Q: What is the target?

A: Dynein light chain roadblock-type 1, from the obscura group.

Q: Here are the starting sequences.

Target: MLLDAPERPPRSLRYVEDAFDQISKRRNIRDIVILNDLGHPVKSTMGHDDSVQFAGLFQAIRGRLERGMKIIDPTDELLMLRVRTKTNEVLLTPDSKITVIVVQNAQDDFQK

Binder, a 74-residue minibinder: MYLADYSYEASDGYLRVLMAYRNDDDDVVLLLAKVDSDGNITIIEKIPIDLGDDIVDEVELRTKNGRFIVRFDD

A model of the two together, with the target as the first chain:
Amino acid sequence: MLLDAPERPPRSLRYVEDAFDQISKRRNIRDIVILNDLGHPVKSTMGHDDSVQFAGLFQAIRGRLERGMKIIDPTDELLMLRVRTKTNEVLLTPDSKITVIVVQNAQDDFQK
Amino acid sequence: MYLADYSYEASDGYLRVLMAYRNDDDDVVLLLAKVDSDGNITIIEKIPIDLGDDIVDEVELRTKNGRFIVRFDD
Repeated sequence: MLLDAPERPPRSLRYVEDAFDQISKRRNIRDIVILNDLGHPVKSTMGHDDSVQFAGLFQAIRGRLERGMKIIDPTDELLMLRVRTKTNEVLLTPDSKITVIVVQNAQDDFQK
Repeated sequence: MYLADYSYEASDGYLRVLMAYRNDDDDVVLLLAKVDSDGNITIIEKIPIDLGDDIVDEVELRTKNGRFIVRFDD
């Protein structure tokens, strides 16, 4: 076969949609970006260029973090990274086939 | 700038050191290191968290085996 072009039948589309829907119910959410296992945005509330930059930044941090953790303790695994600024926080949650990145309000959940 | 909280464990004869500090550019840097029973320190990763103009004031890491959190108060 010349190309194993992505035999991704749909696959986990429902899983992505379910995750997106669950997260979207929370009131403090500003943005959601869901990445596939290659680190590409497959669903996002951001514009395309912003999604790509955001994905690249956090995937780089996650990758170095996971690599370092694997060396320190091969039995461990990253469950969540949370980074907080004065106005918002970003949560990155690796899941088996996807990575979920959420931007939400810092502290005061329902303020703009 | 100051060094915040860190955590470590010694379940297999190694200490695991997770630290965070703020560098001269106001970026938070995560430092992952391993200290063996002879006291040798190996820096495994230095991971700057650079959000551009946004200043990071807290980082939390949850793992299967533990939790690491650091806050940078004034």

Where do they meet?

A: Along a target helix, around L57 to I72, the following loop, and a strand from L79 to R84. The binder's fifth strand pairs with that strand, while its sheet covers the helix. All structures here are models, so every binding effect is a prediction.

Q: Each trial alters the template, the best binder so far. Trial 1 makes the swaps R16->Y and D57->F. R16 touches target I72 and hydrogen-bonds to its backbone; D57 pairs with target R84 and touches T85. Is the variant predicted to bind more tightly?

A: No, essentially unchanged, so the template stays. Y16 touches target I72 without the hydrogen bond, while F57 keeps its contacts and adds target K86. Neither original charge seems essential.

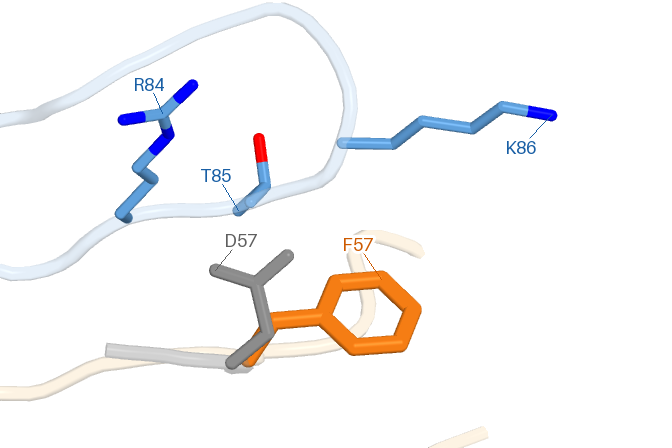
D57->F beside target R84, T85 and K86, with the old side chain gray, the new one orange and target residues blue. In every panel, a dashed line is a polar contact in that particular model; the text goes by what most predictions agree on, which may be fewer bonds.

Q: Trial 2 combines R16->G, V59->A and T63->V. R16 meets target I72, V59 grazes target L81 and R82, and T63 touches target M69 and hydrogen-bonds to D76. Does predicted binding go down?

A: Yes, sharply, with no reliable placement on the target. Valine lacks threonine's hydroxyl, and the smaller residues may loosen the sheet, but the effects cannot be separated.

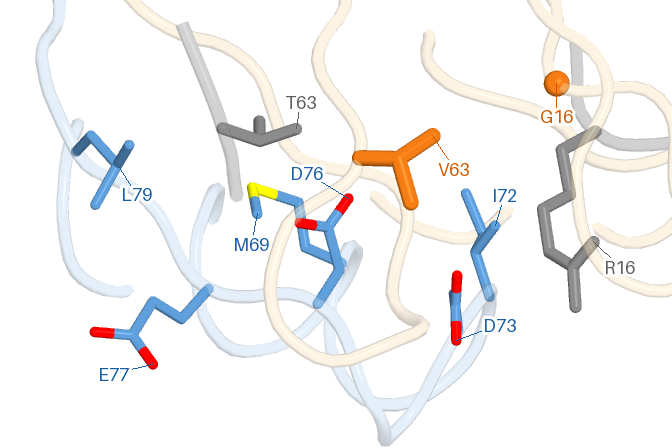
T63->V and R16->G, overlaid on the template's pose, near target M69, I72 and D76.

Q: Trial 3 has L61->V, T63->W and N65->H. L61 touches target L65 and L78, T63 bonds to target D76, and N65 to target D73, T75 and D76. Is this variant expected to bind more tightly?

A: No, far less tightly, and its position is uncertain. Bulky rings may disrupt the hydrogen bonds to the target loop, and valine may underfill leucine's space.

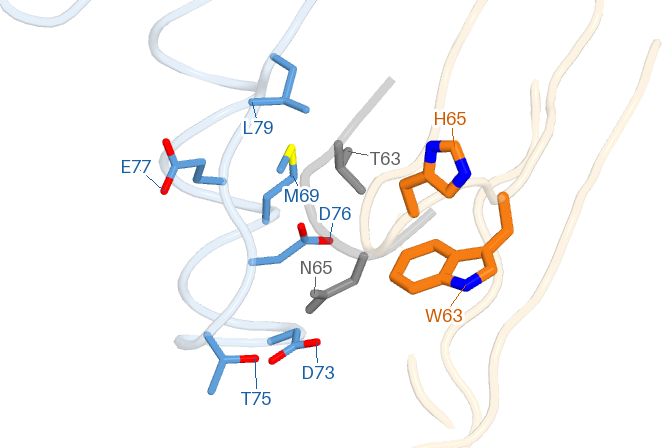
T63->W and N65->H, overlaid on the template's pose, near target D73, T75 and D76.

Q: Trial 4 brings I49->T, V56->A and E58->K. I49 touches target I61 and V83, V56 also meets V83, and E58 forms a salt bridge with target R82. True or false: predicted binding weakens.

A: True, greatly; no convincing complex emerges. Less hydrophobic cover over target V83 could be responsible, as could the reversed charge.

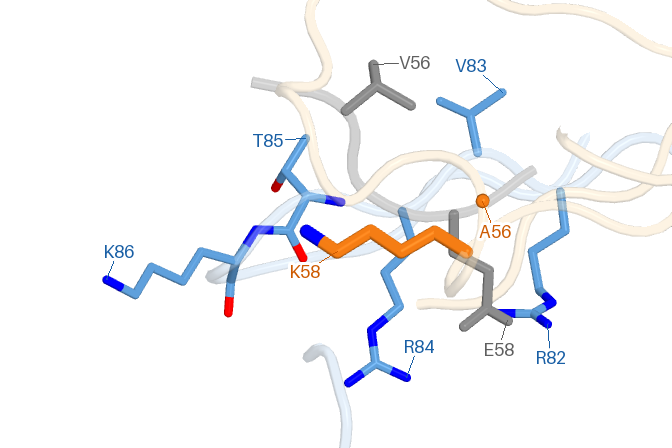
E58->K and V56->A, overlaid on the template's pose, near target R82, V83 and R84.

Q: Trial 5 pairs E45->L with E58->K. E45 touches target R64 and forms a salt bridge with R67; E58 forms one with target R82. Is modelled binding tighter than the template's?

A: No, essentially unchanged. Both bridges go, but L45 touches target R64 and G68. K58 keeps its backbone pairing with target R84, despite their like charges, and reaches target F110 and Q111. This tolerance points toward the lost hydrophobic bulk in trial 4.

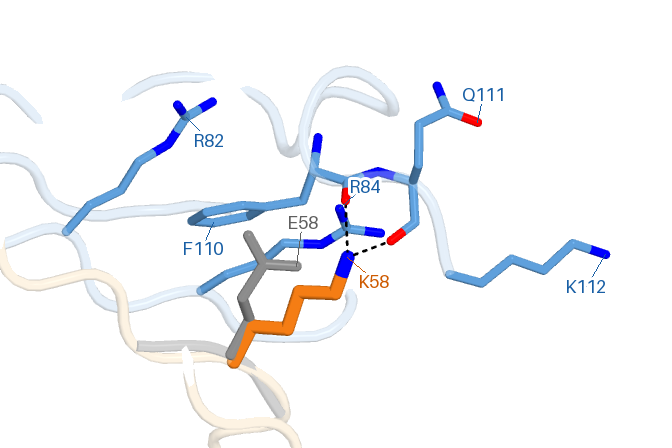
E58->K among target R82, R84, F110 and Q111.

Q: Trial 6 makes L30->K, D50->E and D57->Q. L30 has no lasting target contact, D50 brushes target L57, and D57 pairs with target R84. Does predicted binding fall?

A: Yes, steeply. Q57 keeps the pairing, and neither K30 nor E50 steadily meets the target, yet binder K46 and I47 lose contacts with the target helix. Lysine may unsettle the binder's sheet, though the contacts don't identify a cause.

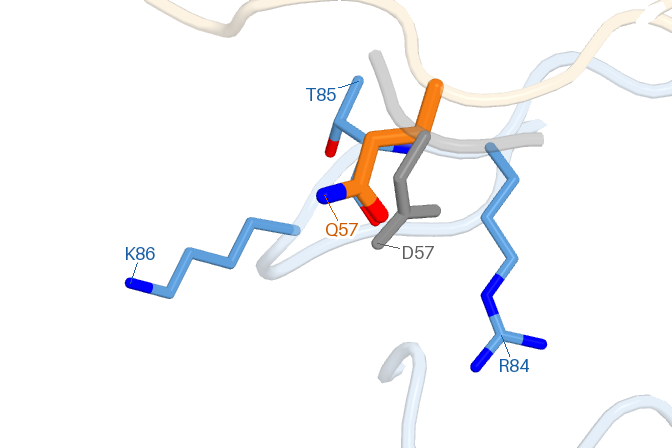
D57->Q beside target R84, T85 and K86.

Q: Trial 7 is I44->E with I47->E. I44 rests against target G68, I71 and I72, and I47 against target I61, R64 and L65. Is the variant expected to hold on more tightly?

A: No, less tightly. E44 loses target I72, and E47 keeps only target R64. New polar contacts elsewhere don't compensate, probably because carboxylates suit this greasy helix face poorly.

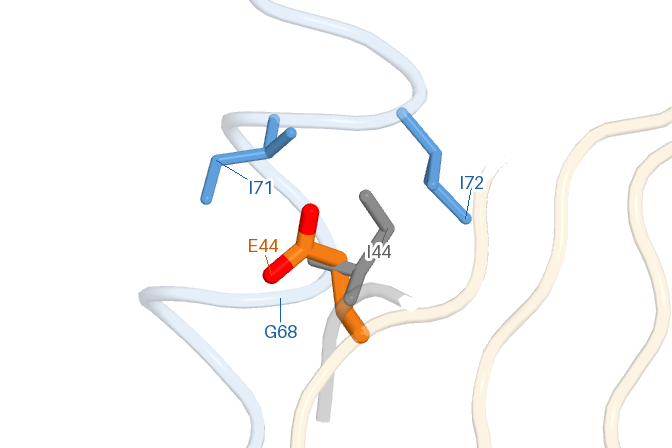
I44->E against target G68, I71 and I72.

Q: Trial 8 combines K46->N, L51->Y and R62->G. K46's backbone bonds to target R64, L51 touches target F58, and R62 pairs with target L79 and M80. True or false: computed binding is weaker.

A: True, much weaker, with no dependable docking. Glycine may make the pairing strand too flexible, or tyrosine may crowd target F58.

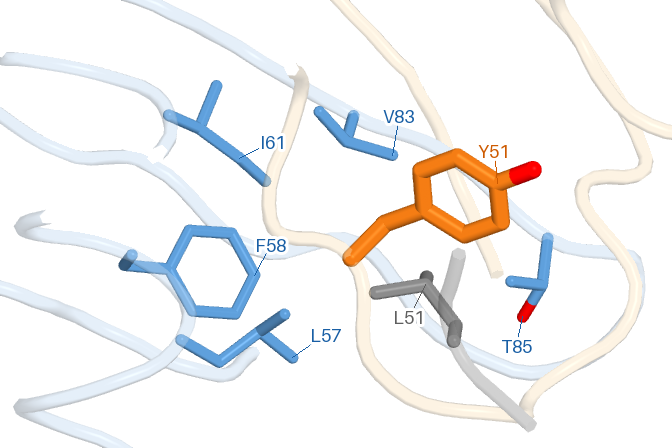
L51->Y, overlaid on the template's pose, near target L57, F58 and I61.

Q: Trial 9 has A33->G, K34->L and R62->V. A33 skims target I72, K34 skims target I71 and I72, and R62 pairs with the target strand, touching M80. Does the prediction show tighter binding?

A: Yes, and this becomes the template, with all three swaps. G33 remains marginal, L34 settles against target I72, and V62 keeps the pairing while touching both L79 and M80 of the target. Extra hydrophobic contact and valine's preference for strands may help, but no swap is isolated.

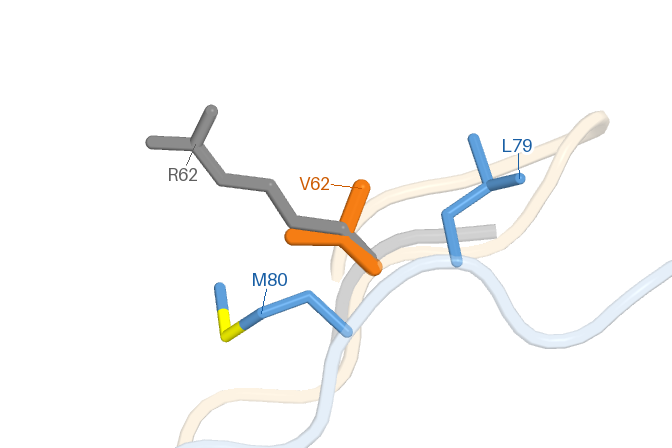
R62->V beside target L79 and M80.

Q: Trial 10 brings I44->D, V56->Y and V62->I. I44 covers target G68, I71 and I72, V56 touches target V83, and V62 meets target L79 and M80. Does expected binding drop?

A: Yes, drastically, and the binder finds no trustworthy position. As in trial 7, an acid faces the hydrophobic helix, a likely cost; tyrosine may also be too large.

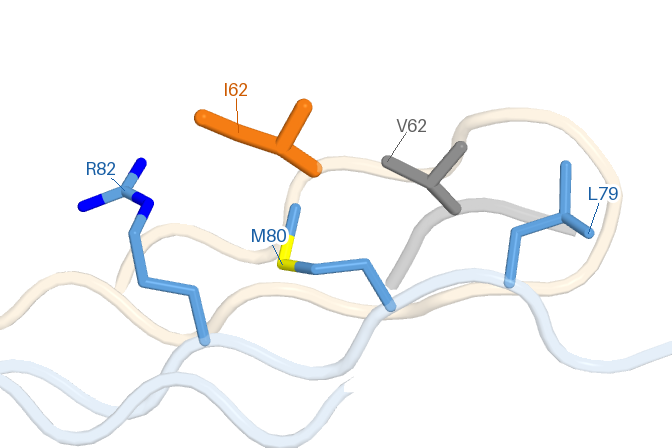
V62->I, overlaid on the template's pose, near target L79, M80 and R82.

Q: Trial 11 pairs R16->M with V56->I. R16 touches target I72, and V56 touches target V83. Is tighter binding predicted?

A: Yes, and both swaps enter the template. M16 reaches target M69 as well as I72, while I56 stays on target V83. Flexible, nonpolar methionine plausibly fits this patch better than arginine, or the rigid tyrosine of trial 1.

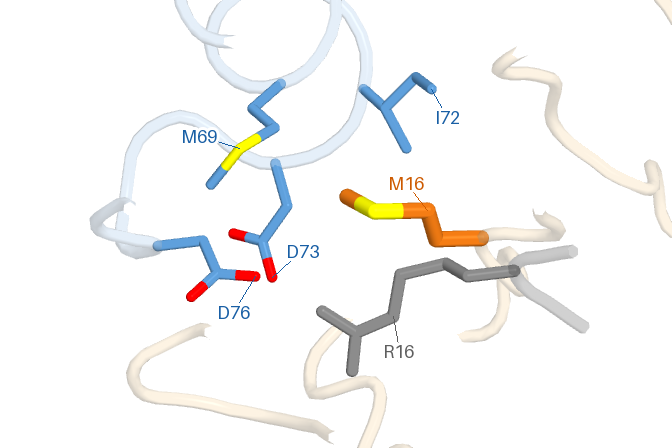
R16->M near target M69, I72, D73 and D76.

Q: Trial 12 makes E58->Y and L61->N. E58 now forms salt bridges with target R82 and R84, and L61 touches target L65. True or false: modelled binding is weaker.

A: True, by a wide margin, leaving no credible complex. Since position 58 tolerated lysine, polar asparagine in a hydrophobic spot is the likelier cause, though tyrosine isn't cleared.

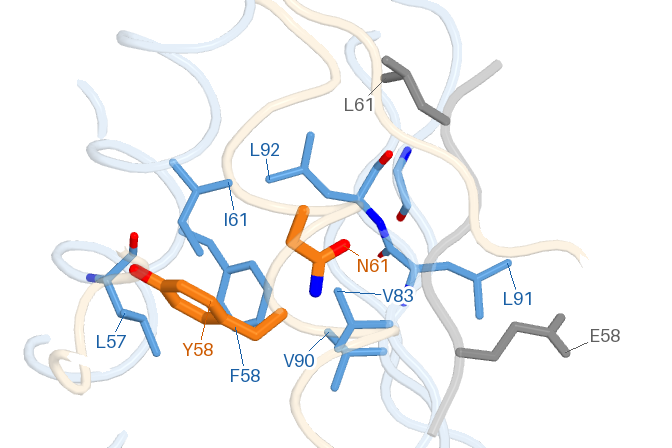
E58->Y and L61->N, overlaid on the template's pose, with target F58, I61, L81 and V83.

Q: Trial 13 is I55->V with E58->P. I55 lightly brushes target R84, T85 and K86; E58 pairs with target R84 through its backbone. Is predicted binding tighter?

A: No, far weaker, and the placement is unreliable. Proline lacks a backbone amide hydrogen, so it probably breaks strand pairing that lysine could preserve.

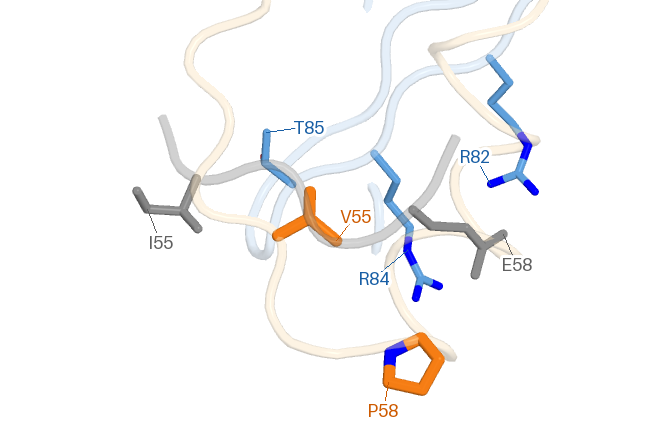
E58->P and I55->V, overlaid on the template's pose, near target R82, R84 and T85.

Q: Trial 14 combines D12->S, K46->E and V62->R. D12 has no consistent target contact, K46's backbone bonds to target R64, and V62 meets target L79 and M80. Does computed binding go down?

A: No, it stays level, and the template is kept. S12 grazes target D73. E46 and R62 retain their backbone bonds, which likely explains the tolerance, although R62 no longer lies against target L79.

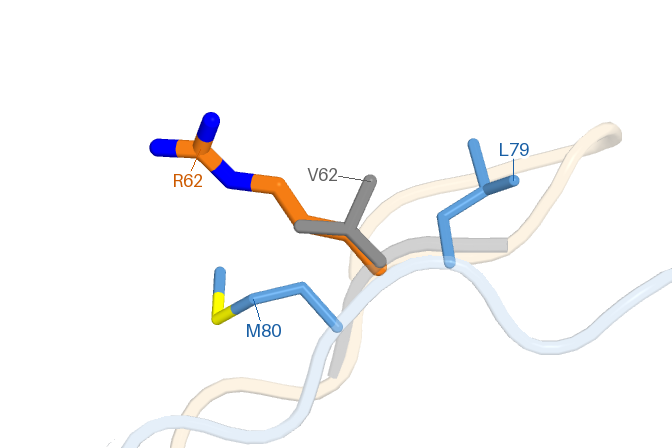
V62->R beside target L79 and M80.

Q: Trial 15 has D12->S and L34->K. D12 makes no steady contact, while L34 touches target I72. Is the variant expected to bind more tightly?

A: No, about as tightly. S12 has no lasting partner, and K34 still touches target I72, presumably through its hydrocarbon stem. Leucine seems dispensable here.

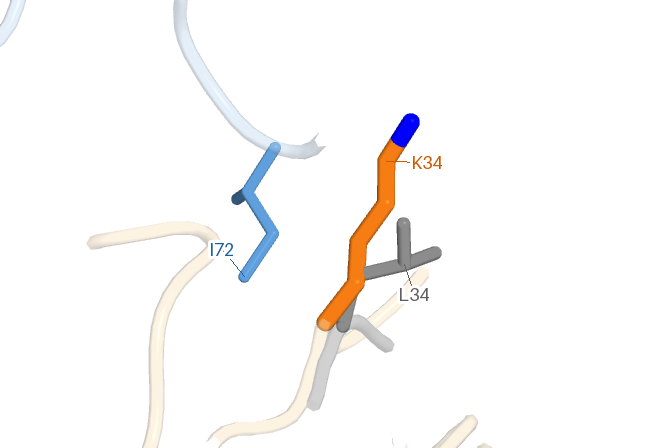
L34->K next to target I72.

Q: Trial 16 brings L3->I and V62->R. L3 has no regular target partner; V62 touches target L79 and M80. True or false: predicted binding is weaker.

A: False; it is roughly equal. I3 gains no contact, and R62 again preserves the strand pairing. With trials 14 and 15, this leaves trial 9's gain without a clear single source.

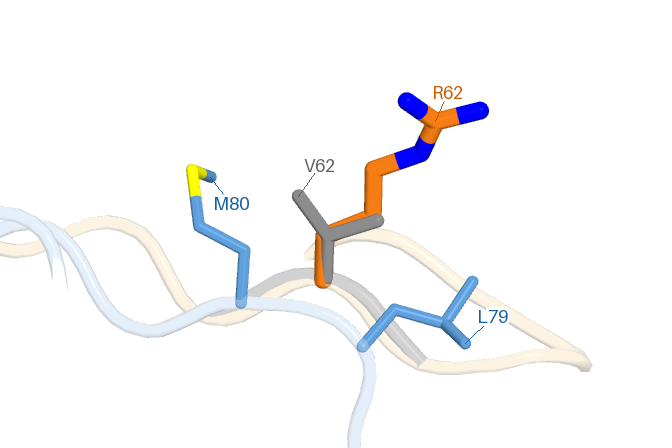
V62->R alongside target L79 and M80.

Q: Trial 17 pairs K46->E with I56->V. K46's backbone bonds to target R64, and I56 touches target V83. Is modelled binding tighter?

A: No, essentially unchanged. Both contacts survive. Valine apparently serves as well as isoleucine, suggesting that M16 supplied most of trial 11's gain.

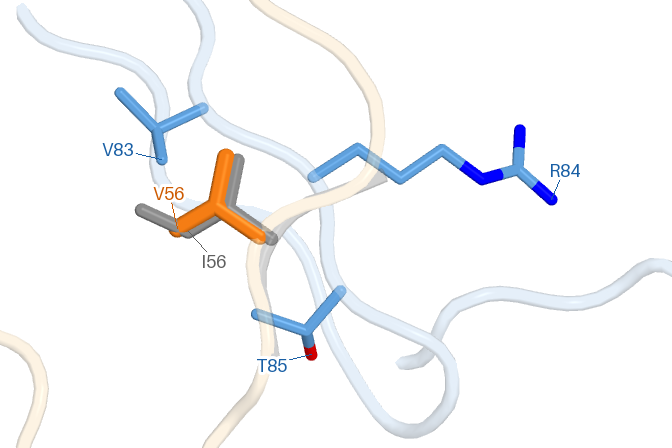
I56->V near target V83, R84 and T85.

Q: Trial 18 makes L32->Y, P48->L and I49->V. L32 touches target G68, M69 and I72, P48 grazes target I61 and R64, and I49 meets target I61 and V83. Does predicted binding decline?

A: Yes, it goes down. Y32 and V49 keep the same partners, and L48 grazes only target I61. The contacts explain little; a poorer fit or altered strand shape is possible.

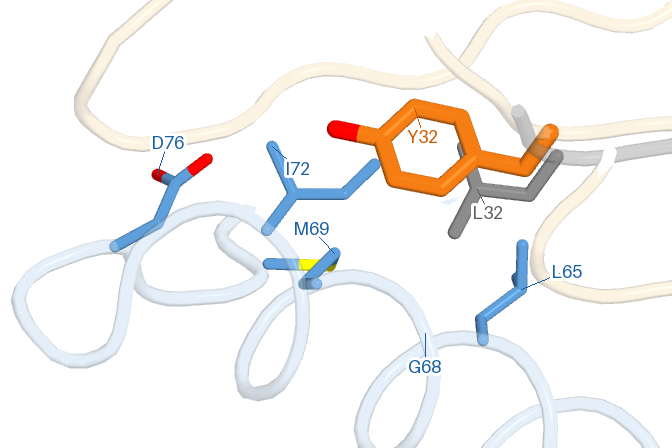
L32->Y near target L65, G68, M69 and I72.

Q: Which design is best overall?

A: The trial 11 template, carrying R16->M, A33->G, K34->L, V56->I and R62->V. It is predicted to bind better than the start, with a confidently modelled interface.

Final binder: MYLADYSYEASDGYLMVLMAYRNDDDDVVLLLGLVDSDGNITIIEKIPIDLGDDIIDEVELVTKNGRFIVRFDD

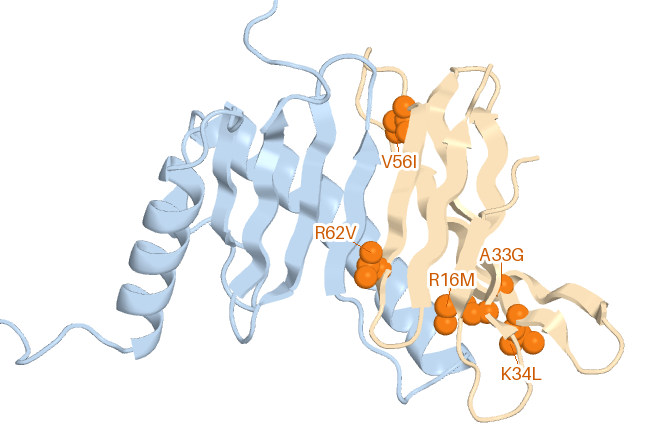
The final complex, with the target pale blue, the binder pale orange and side chains that differ from the start as orange spheres.

Q: What does this target want from a binder?

A: The predictions favor an unbroken strand, binder positions 57 to 62, paired with target L79 to R84. Side chains at 57, 58 and 62 can vary, as can 46, whose contact also uses its backbone. Beside that strand, they favor nonpolar cover: methionine at 16, leucine at 32 and 61, and isoleucine at 44 and 47 against the target helix, with I49, L51 and valine or isoleucine at 56 around target F58, I61 and V83. Small polar T63 and N65 suit the target loop around D73 and D76.

They disfavor acids at 44 and 47. Since the evidence comes from combined swaps, the other warnings are tentative: avoid proline or glycine in the pairing strand, smaller or polar residues at 49 and 61, lysine at 30, and bulky rings at 32, 51, 56 and 63.